Nanobody variants against a Micrococcales CinA C-terminal domain-containing protein

Target, the CinA C-terminal domain-containing protein: MEISARISRIMRRTHHKVAAAESLTSGSISCHLGAAESSSEWFLGSVIAYDSEVKFSVLGVERGYVITADCARQMADGTAKMMHADFAVAVTGAGGPEPEEGQPAGTVFIAVHTPTGTSVAKHRFLGNPSEVVQETTLRALQMLEEATINLARVPGAESGTDAVSTSRLGNDPHSGEPL

Starting nanobody (VHH): QVQLQESGGGLVQPGSSLRLSCAASGFDFDYYQMHWVRQAPGKGPEWVSIISGTTGNTNYATSVKGRFSISRDNPSKTLYLQMNSLRPEDSAVYYCARMLGIIHTPSGEYYLLDYRGQGTQVTVSS

In silico complex, binder last:
């Protein structure tokens, strides 16, 4: 996996530490991170909080719905605090085929904790449960890499990504139905 | 440095076909969901189609389902839209966009799409 190798090179250069918190992905993110060359130097480990009680009791997530931006953020922050990590990536979502907590199948929240704050993004992935897990895994690794690149830039260096344009759509891309 | 460049548009008669291309560079194309969006004069943007980053899953707006086919070639970092049985209402500037996420608010959700190219004009006229 090219993403994991790039993350490894950055972490080795900056001496930062990484942890993960997973739900629907069941350790897939952690497997990719652990398989990277020299991962023992920077990858601290992960919590597979598959059941909600693990999110609450182990990661300190507030009780309530777990397929939410706030839960993903708390999973990332809780894991970073527990493991003393500089970066933590966390995922929670409805892998399908059925909706969960009123969220359509393929709904996933991905959070990345960094030394300067925690960001969360919502996605809706197409496909069956295993494809949702695969897409979530890859996107989470990419978001983690983006966060590590941004922090590693020297003062005064340009950020790599320009401002994003937003548009309203006439259809729901996930269902194809009119909005 | 992120670049998207659309091509393949033109002036055609109803019932014709066109194939649009979108050349991508400056980002990890393989890991982004990609979209086609179109905009007719005086209208807001209309979503057309989505394709997953790596799993090959697709979806389409109801107005184009069965007539349009989205595909991608990850090695060449190129996105395609095959448009068959074109109608006058398909006339628009067509843009490709990478999917950055969903903005969710108490009043609703909407997709965060990154438009970078100039688009390609498709005109269907009898």

The site spans the target's helical residues Ile3, Arg6 and Glu131 to Glu145, a strand and loop from Lys122 to Gly127, and a stretch from Asp162 to Glu177. The binder's CDR1 and CDR2 meet the helices and CDR3 meets the strand, while framework, CDR2 and CDR3 residues share the last stretch. Numbering is sequential along each chain and follows no antibody scheme. All structures and binding outcomes here are computer predictions, not measurements. Each round mutates the parent sequence, meaning the best binder so far.

Round 1. In p.Tyr32Lys + p.Gly53Leu, the outgoing tyrosine lies against target Arg139 and Gln142 and hydrogen-bonds to Glu146, while the glycine grazes Glu135. Judged against the parent sequence, the variant's predicted hold on the target is far looser. It has no reliable pose, so its contacts are unknown. Lysine may be repelled by target Arg139, or leucine may crowd the helix, but the two effects cannot be separated.

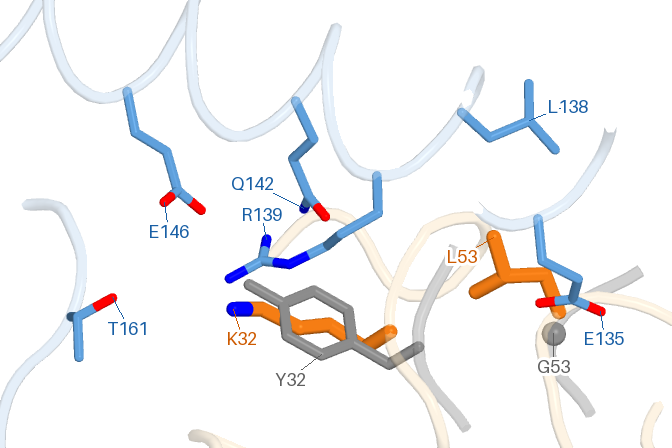
The p.Tyr32Lys + p.Gly53Leu sites, with old side chains gray, new ones orange, and target residues including Glu135, Arg139 and Gln142 blue. Throughout, dashed lines are the polar contacts of just the one model drawn; the text counts only contacts that most of the models share.

Round 2. The mutation p.Asn59Ser shortens a CDR2 side chain that hydrogen-bonds to the backbone of target Pro173 and His174. The variant is predicted to be strongly affinity-lowering. No dependable complex emerges. Serine can also form hydrogen bonds, but it probably falls short of the loop backbone that the asparagine amide reaches.

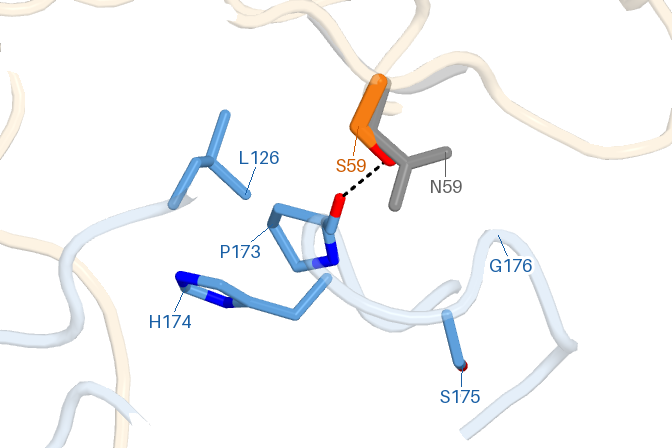
Binder p.Asn59Ser beside target Leu126, Pro173 and His174.

Round 3. The pair p.Tyr31Asn + p.Gly53Thr replaces a tyrosine resting on target Ile3, Leu138 and Gln142, and the glycine next to Glu135. When introduced into this binder, it impairs predicted binding. Asn31 keeps target Leu138 and makes a backbone hydrogen bond to Gln142, while Thr53 hydrogen-bonds to Glu135 and touches Leu138. Binder Thr54, however, loses its contacts with target Gln134 and Leu138, so the added bulk at 53 may gain bonds at its neighbour's expense.

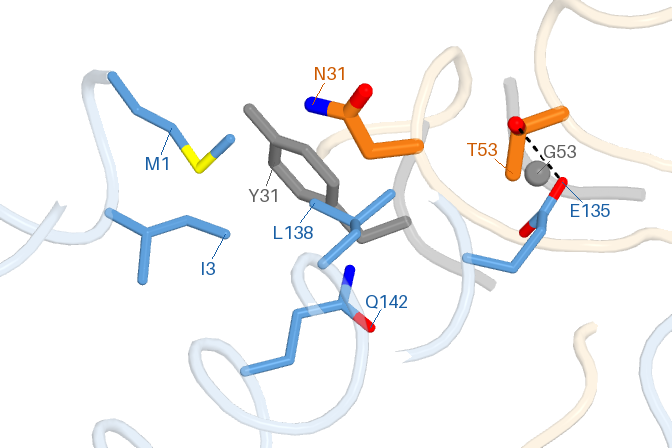
Binder p.Tyr31Asn + p.Gly53Thr with target Ile3, Glu135, Leu138 and Gln142.

Round 4. With p.Tyr32Thr + p.Glu109Asp, the binder gives up the ring against target Arg139 and Gln142 and shortens the acid that forms a salt bridge with target Lys122. This combination is expected to worsen binding greatly. The variant cannot be placed with confidence. Threonine may cover too little of the helix, aspartate may not reach the lysine, or both.

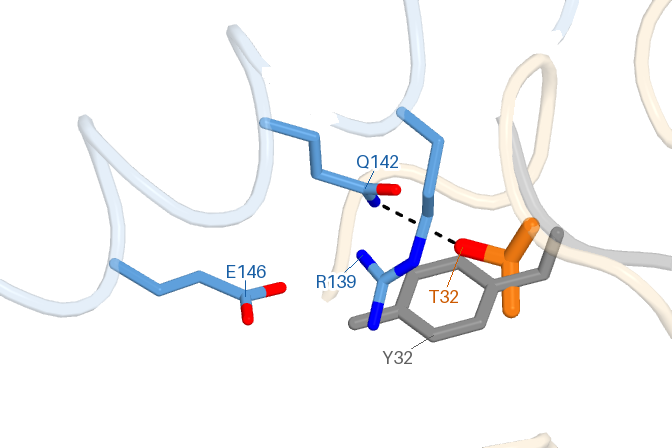
Binder p.Tyr32Thr facing target Arg139, Gln142 and Glu146.

Round 5. On its own, p.Tyr31Ala trims to a methyl group the side chain that touches target Ile3, Leu138 and Gln142. Compared with the parent sequence, the modelled hold is far firmer, and the mutation is carried forward. Ala31 still meets target Leu138 and Gln142, and binder Asp28 now reaches Ile3, although binder Thr54 loses Leu138. A small side chain plausibly lets CDR1 settle more comfortably against the helices.

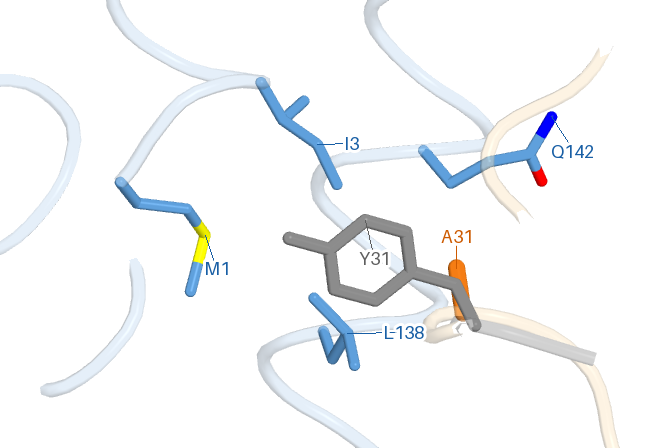
Binder p.Tyr31Ala among target Met1, Ile3, Leu138 and Gln142.

Round 6. The mutation p.Asn57Tyr changes a CDR2 residue that sits against target Leu126 and hydrogen-bonds to Glu131. The computation marks it as sharply affinity-lowering. There is no trustworthy pose to inspect, but the ring is probably too large for a spot where a compact amide serves both a nonpolar and an acidic neighbour.

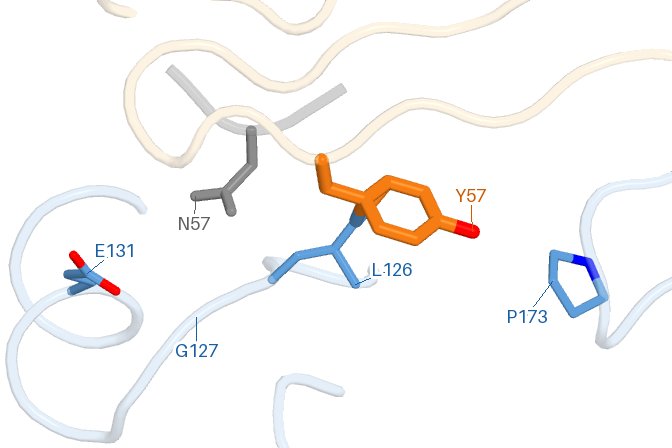
Binder p.Asn57Tyr near target Leu126, Gly127 and Glu131.

Round 7. In p.Ala31Glu + p.Leu100His, the alanine starts against target Leu138 and Gln142, and the CDR3 leucine has a backbone hydrogen bond to Arg139. Together, the mutations severely impair predicted binding. Glu31 touches target Leu138 and makes a backbone hydrogen bond to Gln142, and His100 adds bonds to His123 and Arg139. Meanwhile binder Asp28 loses target Ile3, and binder Tyr32 loses its Arg139 packing and Gln142 hydrogen bond. A charge beside the nonpolar Leu138, or histidine competing for Arg139, may unsettle CDR1.

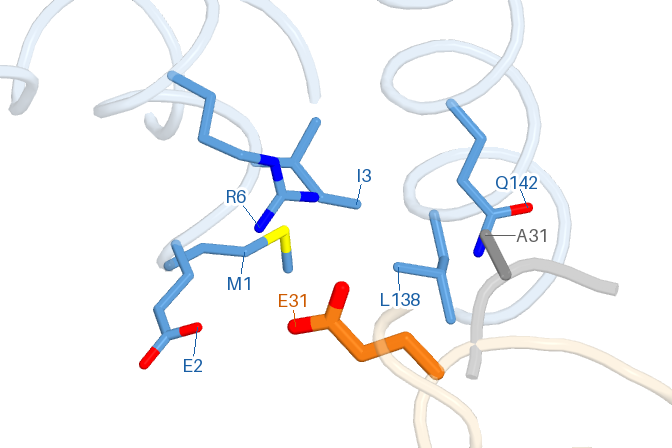
Binder p.Ala31Glu with target Ile3, Arg6, Leu138 and Gln142.

Round 8. The pair p.Thr54His + p.Thr55Arg alters adjacent CDR2 threonines, the first hydrogen-bonded to target Gln134 and Glu135, the second nestled against Glu131, Gln134 and Glu135. It makes modelled binding much worse. No convincing bound arrangement is found. Arginine might seem suited to this acidic patch, but two larger side chains probably cannot fit where the binder's backbone approaches the helix so closely.

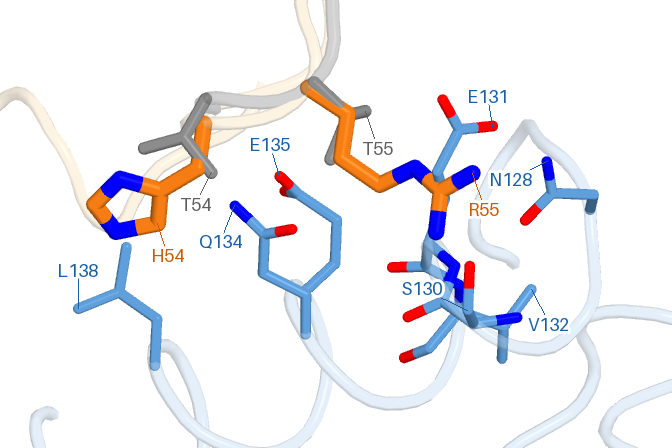
Binder p.Thr54His + p.Thr55Arg laid onto the parent's pose, with target Glu131, Gln134 and Glu135.

Round 9. In p.Thr54Ile + p.Leu113Ile, the threonine's hydroxyl bonds to target Gln134 and Glu135, and the CDR3 leucine only brushes Asp162, Val164 and Leu169. Relative to the parent sequence, the predicted hold is firmer, and both mutations are kept. Ile54 retains the backbone hydrogen bond to target Glu135 and lies against Gln134 and Leu138, while Ile113 rests on Leu169. Isoleucine branches like threonine, and nonpolar packing may repay the lost hydroxyl, though either mutation could supply the gain.

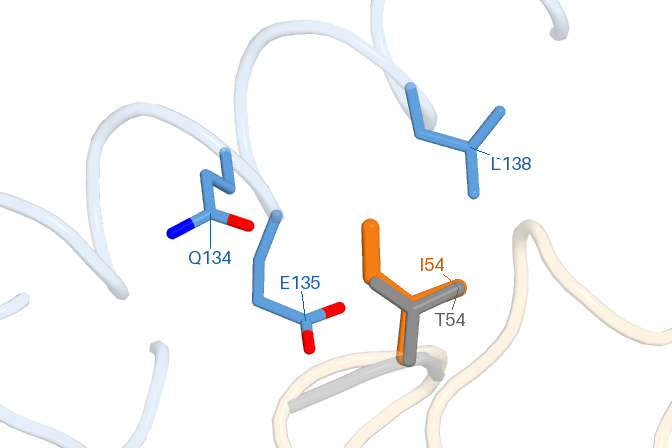
Binder p.Thr54Ile against target Gln134, Glu135 and Leu138.

Round 10. The pair p.Asn57Trp + p.Ile102Tyr replaces the asparagine at target Leu126 and Glu131, and an isoleucine that lies along Lys122 to Arg124 and pairs backbone to backbone with Lys122. The variant is classed as strongly affinity-lowering in the prediction. Its placement is uncertain. As in round 6, an aromatic ring at binder position 57 may be too bulky, which leaves the effect of Tyr102 unknown.

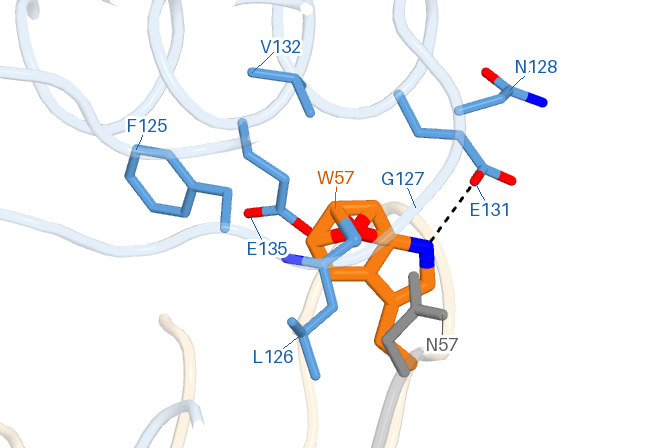
Binder p.Asn57Trp near target Leu126, Glu131 and Glu135.

Round 11. With p.Asp28Thr + p.Gln33Asp, an acid moves along CDR1. Asp28 forms a salt bridge with target Arg6, touches Ile3 and Gln142, and sits near the like-charged Glu145; Gln33 contacts target Phe125 and hydrogen-bonds to the Arg124 backbone. In this binder, the pair greatly impairs computed binding. No pose is secure enough to show contacts. The lost salt bridge could matter, or Asp33 could be too short for the strand and unable to donate a hydrogen bond to it.

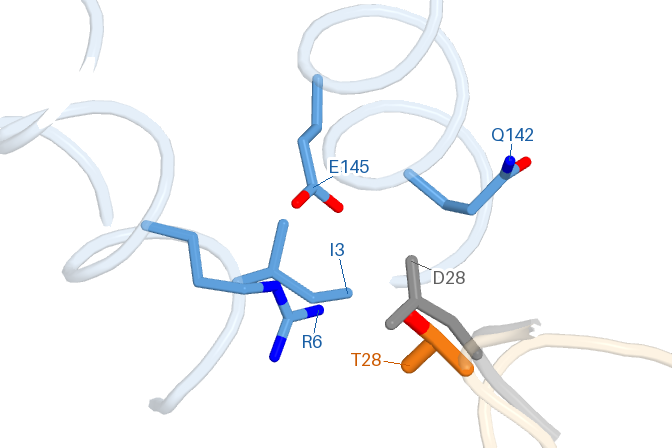
Binder p.Asp28Thr laid onto the parent's pose, with target Ile3, Arg6, Gln142 and Glu145.

Round 12. Consider p.Glu109Gln, which neutralises the CDR3 salt-bridge partner of target Lys122 while keeping its size. It is predicted to worsen binding by a wide margin. Gln109 makes only glancing contact with the lysine; farther away, binder Asp28 loses target Gln142 and binder His35 loses target Pro173. Since the shape hardly changes, the negative charge is probably what matters.

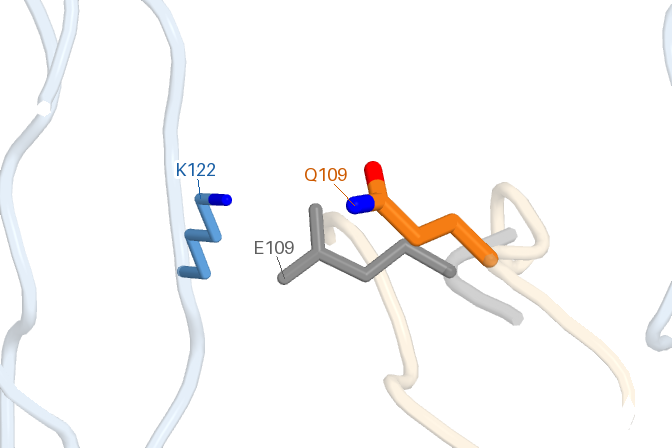
Binder p.Glu109Gln opposite target Lys122.

Round 13. The pair p.Asp28Thr + p.Met99Asp removes the acid near target Arg6 and Glu145 and replaces a CDR3 methionine that skims Arg139. Set against the parent sequence, the variant's modelled hold is firmer, and both mutations are carried forward. Thr28 touches target Ile3 and hydrogen-bonds to Arg6, while Asp99 only grazes His123 and Arg139. Binder Asp30, Gln33 and Tyr111 gain contacts with target Leu138, Leu126 and Leu169, respectively. Less repulsion from Glu145, or an acid near Arg139, may help. The result also points to Asp33 as the likelier problem in round 11.

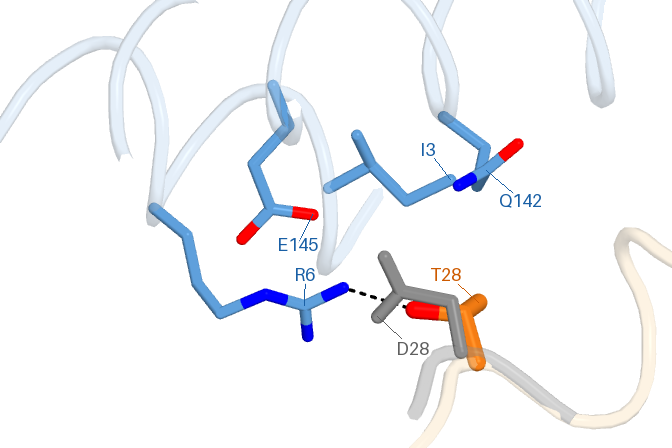
Binder p.Asp28Thr among target Ile3, Arg6, Gln142 and Glu145.

Round 14. In p.Ala31Gln + p.Ile50Glu, the alanine meets target Leu138 and Gln142, and the CDR2 isoleucine lies against Leu126 and Pro173. The variant is computed to be heavily affinity-lowering. Gln31 reaches target Ile3 and hydrogen-bonds to Gln142, and Glu50 trades Pro173 for a bond to His174. Binder Thr28 loses target Ile3 and Arg6, and binder Asp30 loses Leu138. The new bonds may not make up for a displaced CDR1 or a charge in a nonpolar patch.

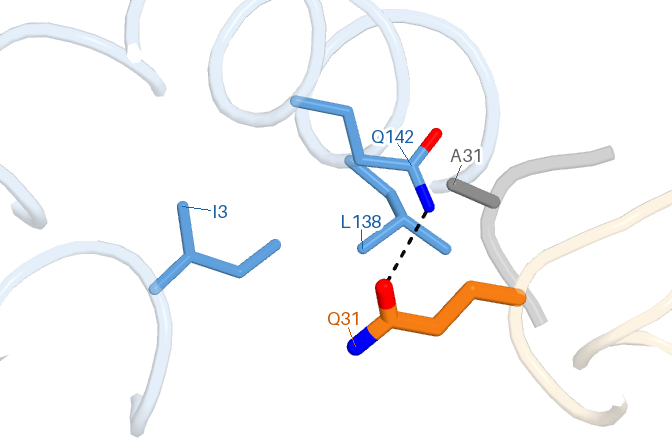
Binder p.Ala31Gln beside target Ile3, Leu138 and Gln142.

Round 15. The pair p.Tyr32His + p.Ile103Met changes the tyrosine that rests on target Arg139 and hydrogen-bonds to Gln142, plus a CDR3 isoleucine with no consistent target contact. Introducing it has no clear effect on predicted binding, and the parent sequence stays. His32 keeps contact with target Gln142, and Met103 just reaches Arg168. A flat ring may suffice at 32, which would fit the poorer results of the pairs containing lysine or threonine there.

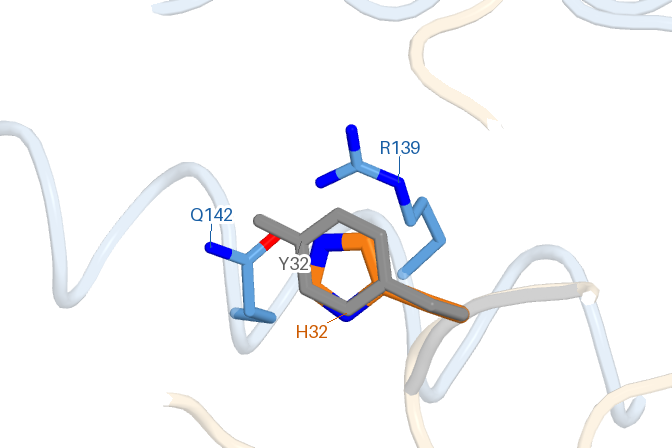
Binder p.Tyr32His facing target Arg139 and Gln142.

Round 16. Consider p.Ser52Arg + p.Thr105Ile, which replaces a CDR2 serine tucked against target Glu135 and a CDR3 threonine in faint contact with Arg168. It is expected to make binding far worse. The complex has no well-defined pose. Arginine probably overfills the serine's space despite its complementary charge, though a cost from Ile105 cannot be excluded.

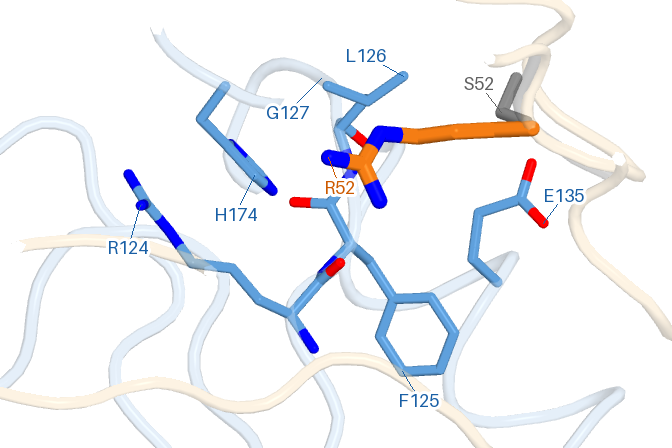
Binder p.Ser52Arg laid onto the parent's pose, with target Phe125, Leu126, Glu135 and His174.

The best design overall is the round 13 variant, which differs from the start by p.Asp28Thr + p.Tyr31Ala + p.Thr54Ile + p.Met99Asp + p.Leu113Ile. Its interface is confidently modelled, and its predicted binding is far better than that of the starting nanobody.

Final sequence: QVQLQESGGGLVQPGSSLRLSCAASGFTFDAYQMHWVRQAPGKGPEWVSIISGITGNTNYATSVKGRFSISRDNPSKTLYLQMNSLRPEDSAVYYCARDLGIIHTPSGEYYLIDYRGQGTQVTVSS

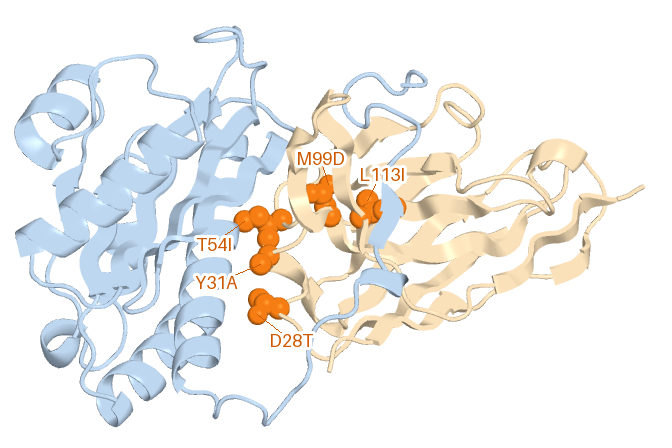
The whole final complex, with the target pale blue, the binder pale orange, and side chains that differ from the start as orange spheres.

Against the target's helices, the predictions favor compact binder side chains. Alanine at 31, facing target Leu138 and Gln142, is the only gain traced to a single mutation. Isoleucine at 54 and 113, against target Leu138 and Leu169, is favored as a pair, as is threonine at 28 with aspartate at 99. Binder position 32 appears to suit a ring, either tyrosine or histidine.

The predictions also favor keeping binder Asn59 for the target's Pro173 and His174 backbone, and binder Glu109 for target Lys122. Position 57 does best with its compact asparagine, and paired mutations give weaker support for keeping binder Gln33 and Ile50. Backbone pairing from binder positions 102, 111, 113 and 115 further ties CDR3 to the target in the final model. The changes to avoid, by these predictions, are aromatic rings at 57, a shorter side chain at 59 and loss of charge at 109, and probably also bulk at 31, 52, 53 or 55 and acids at 31, 33 or 50. Extra hydrogen bonds are not favored when neighbouring contacts are lost along the way.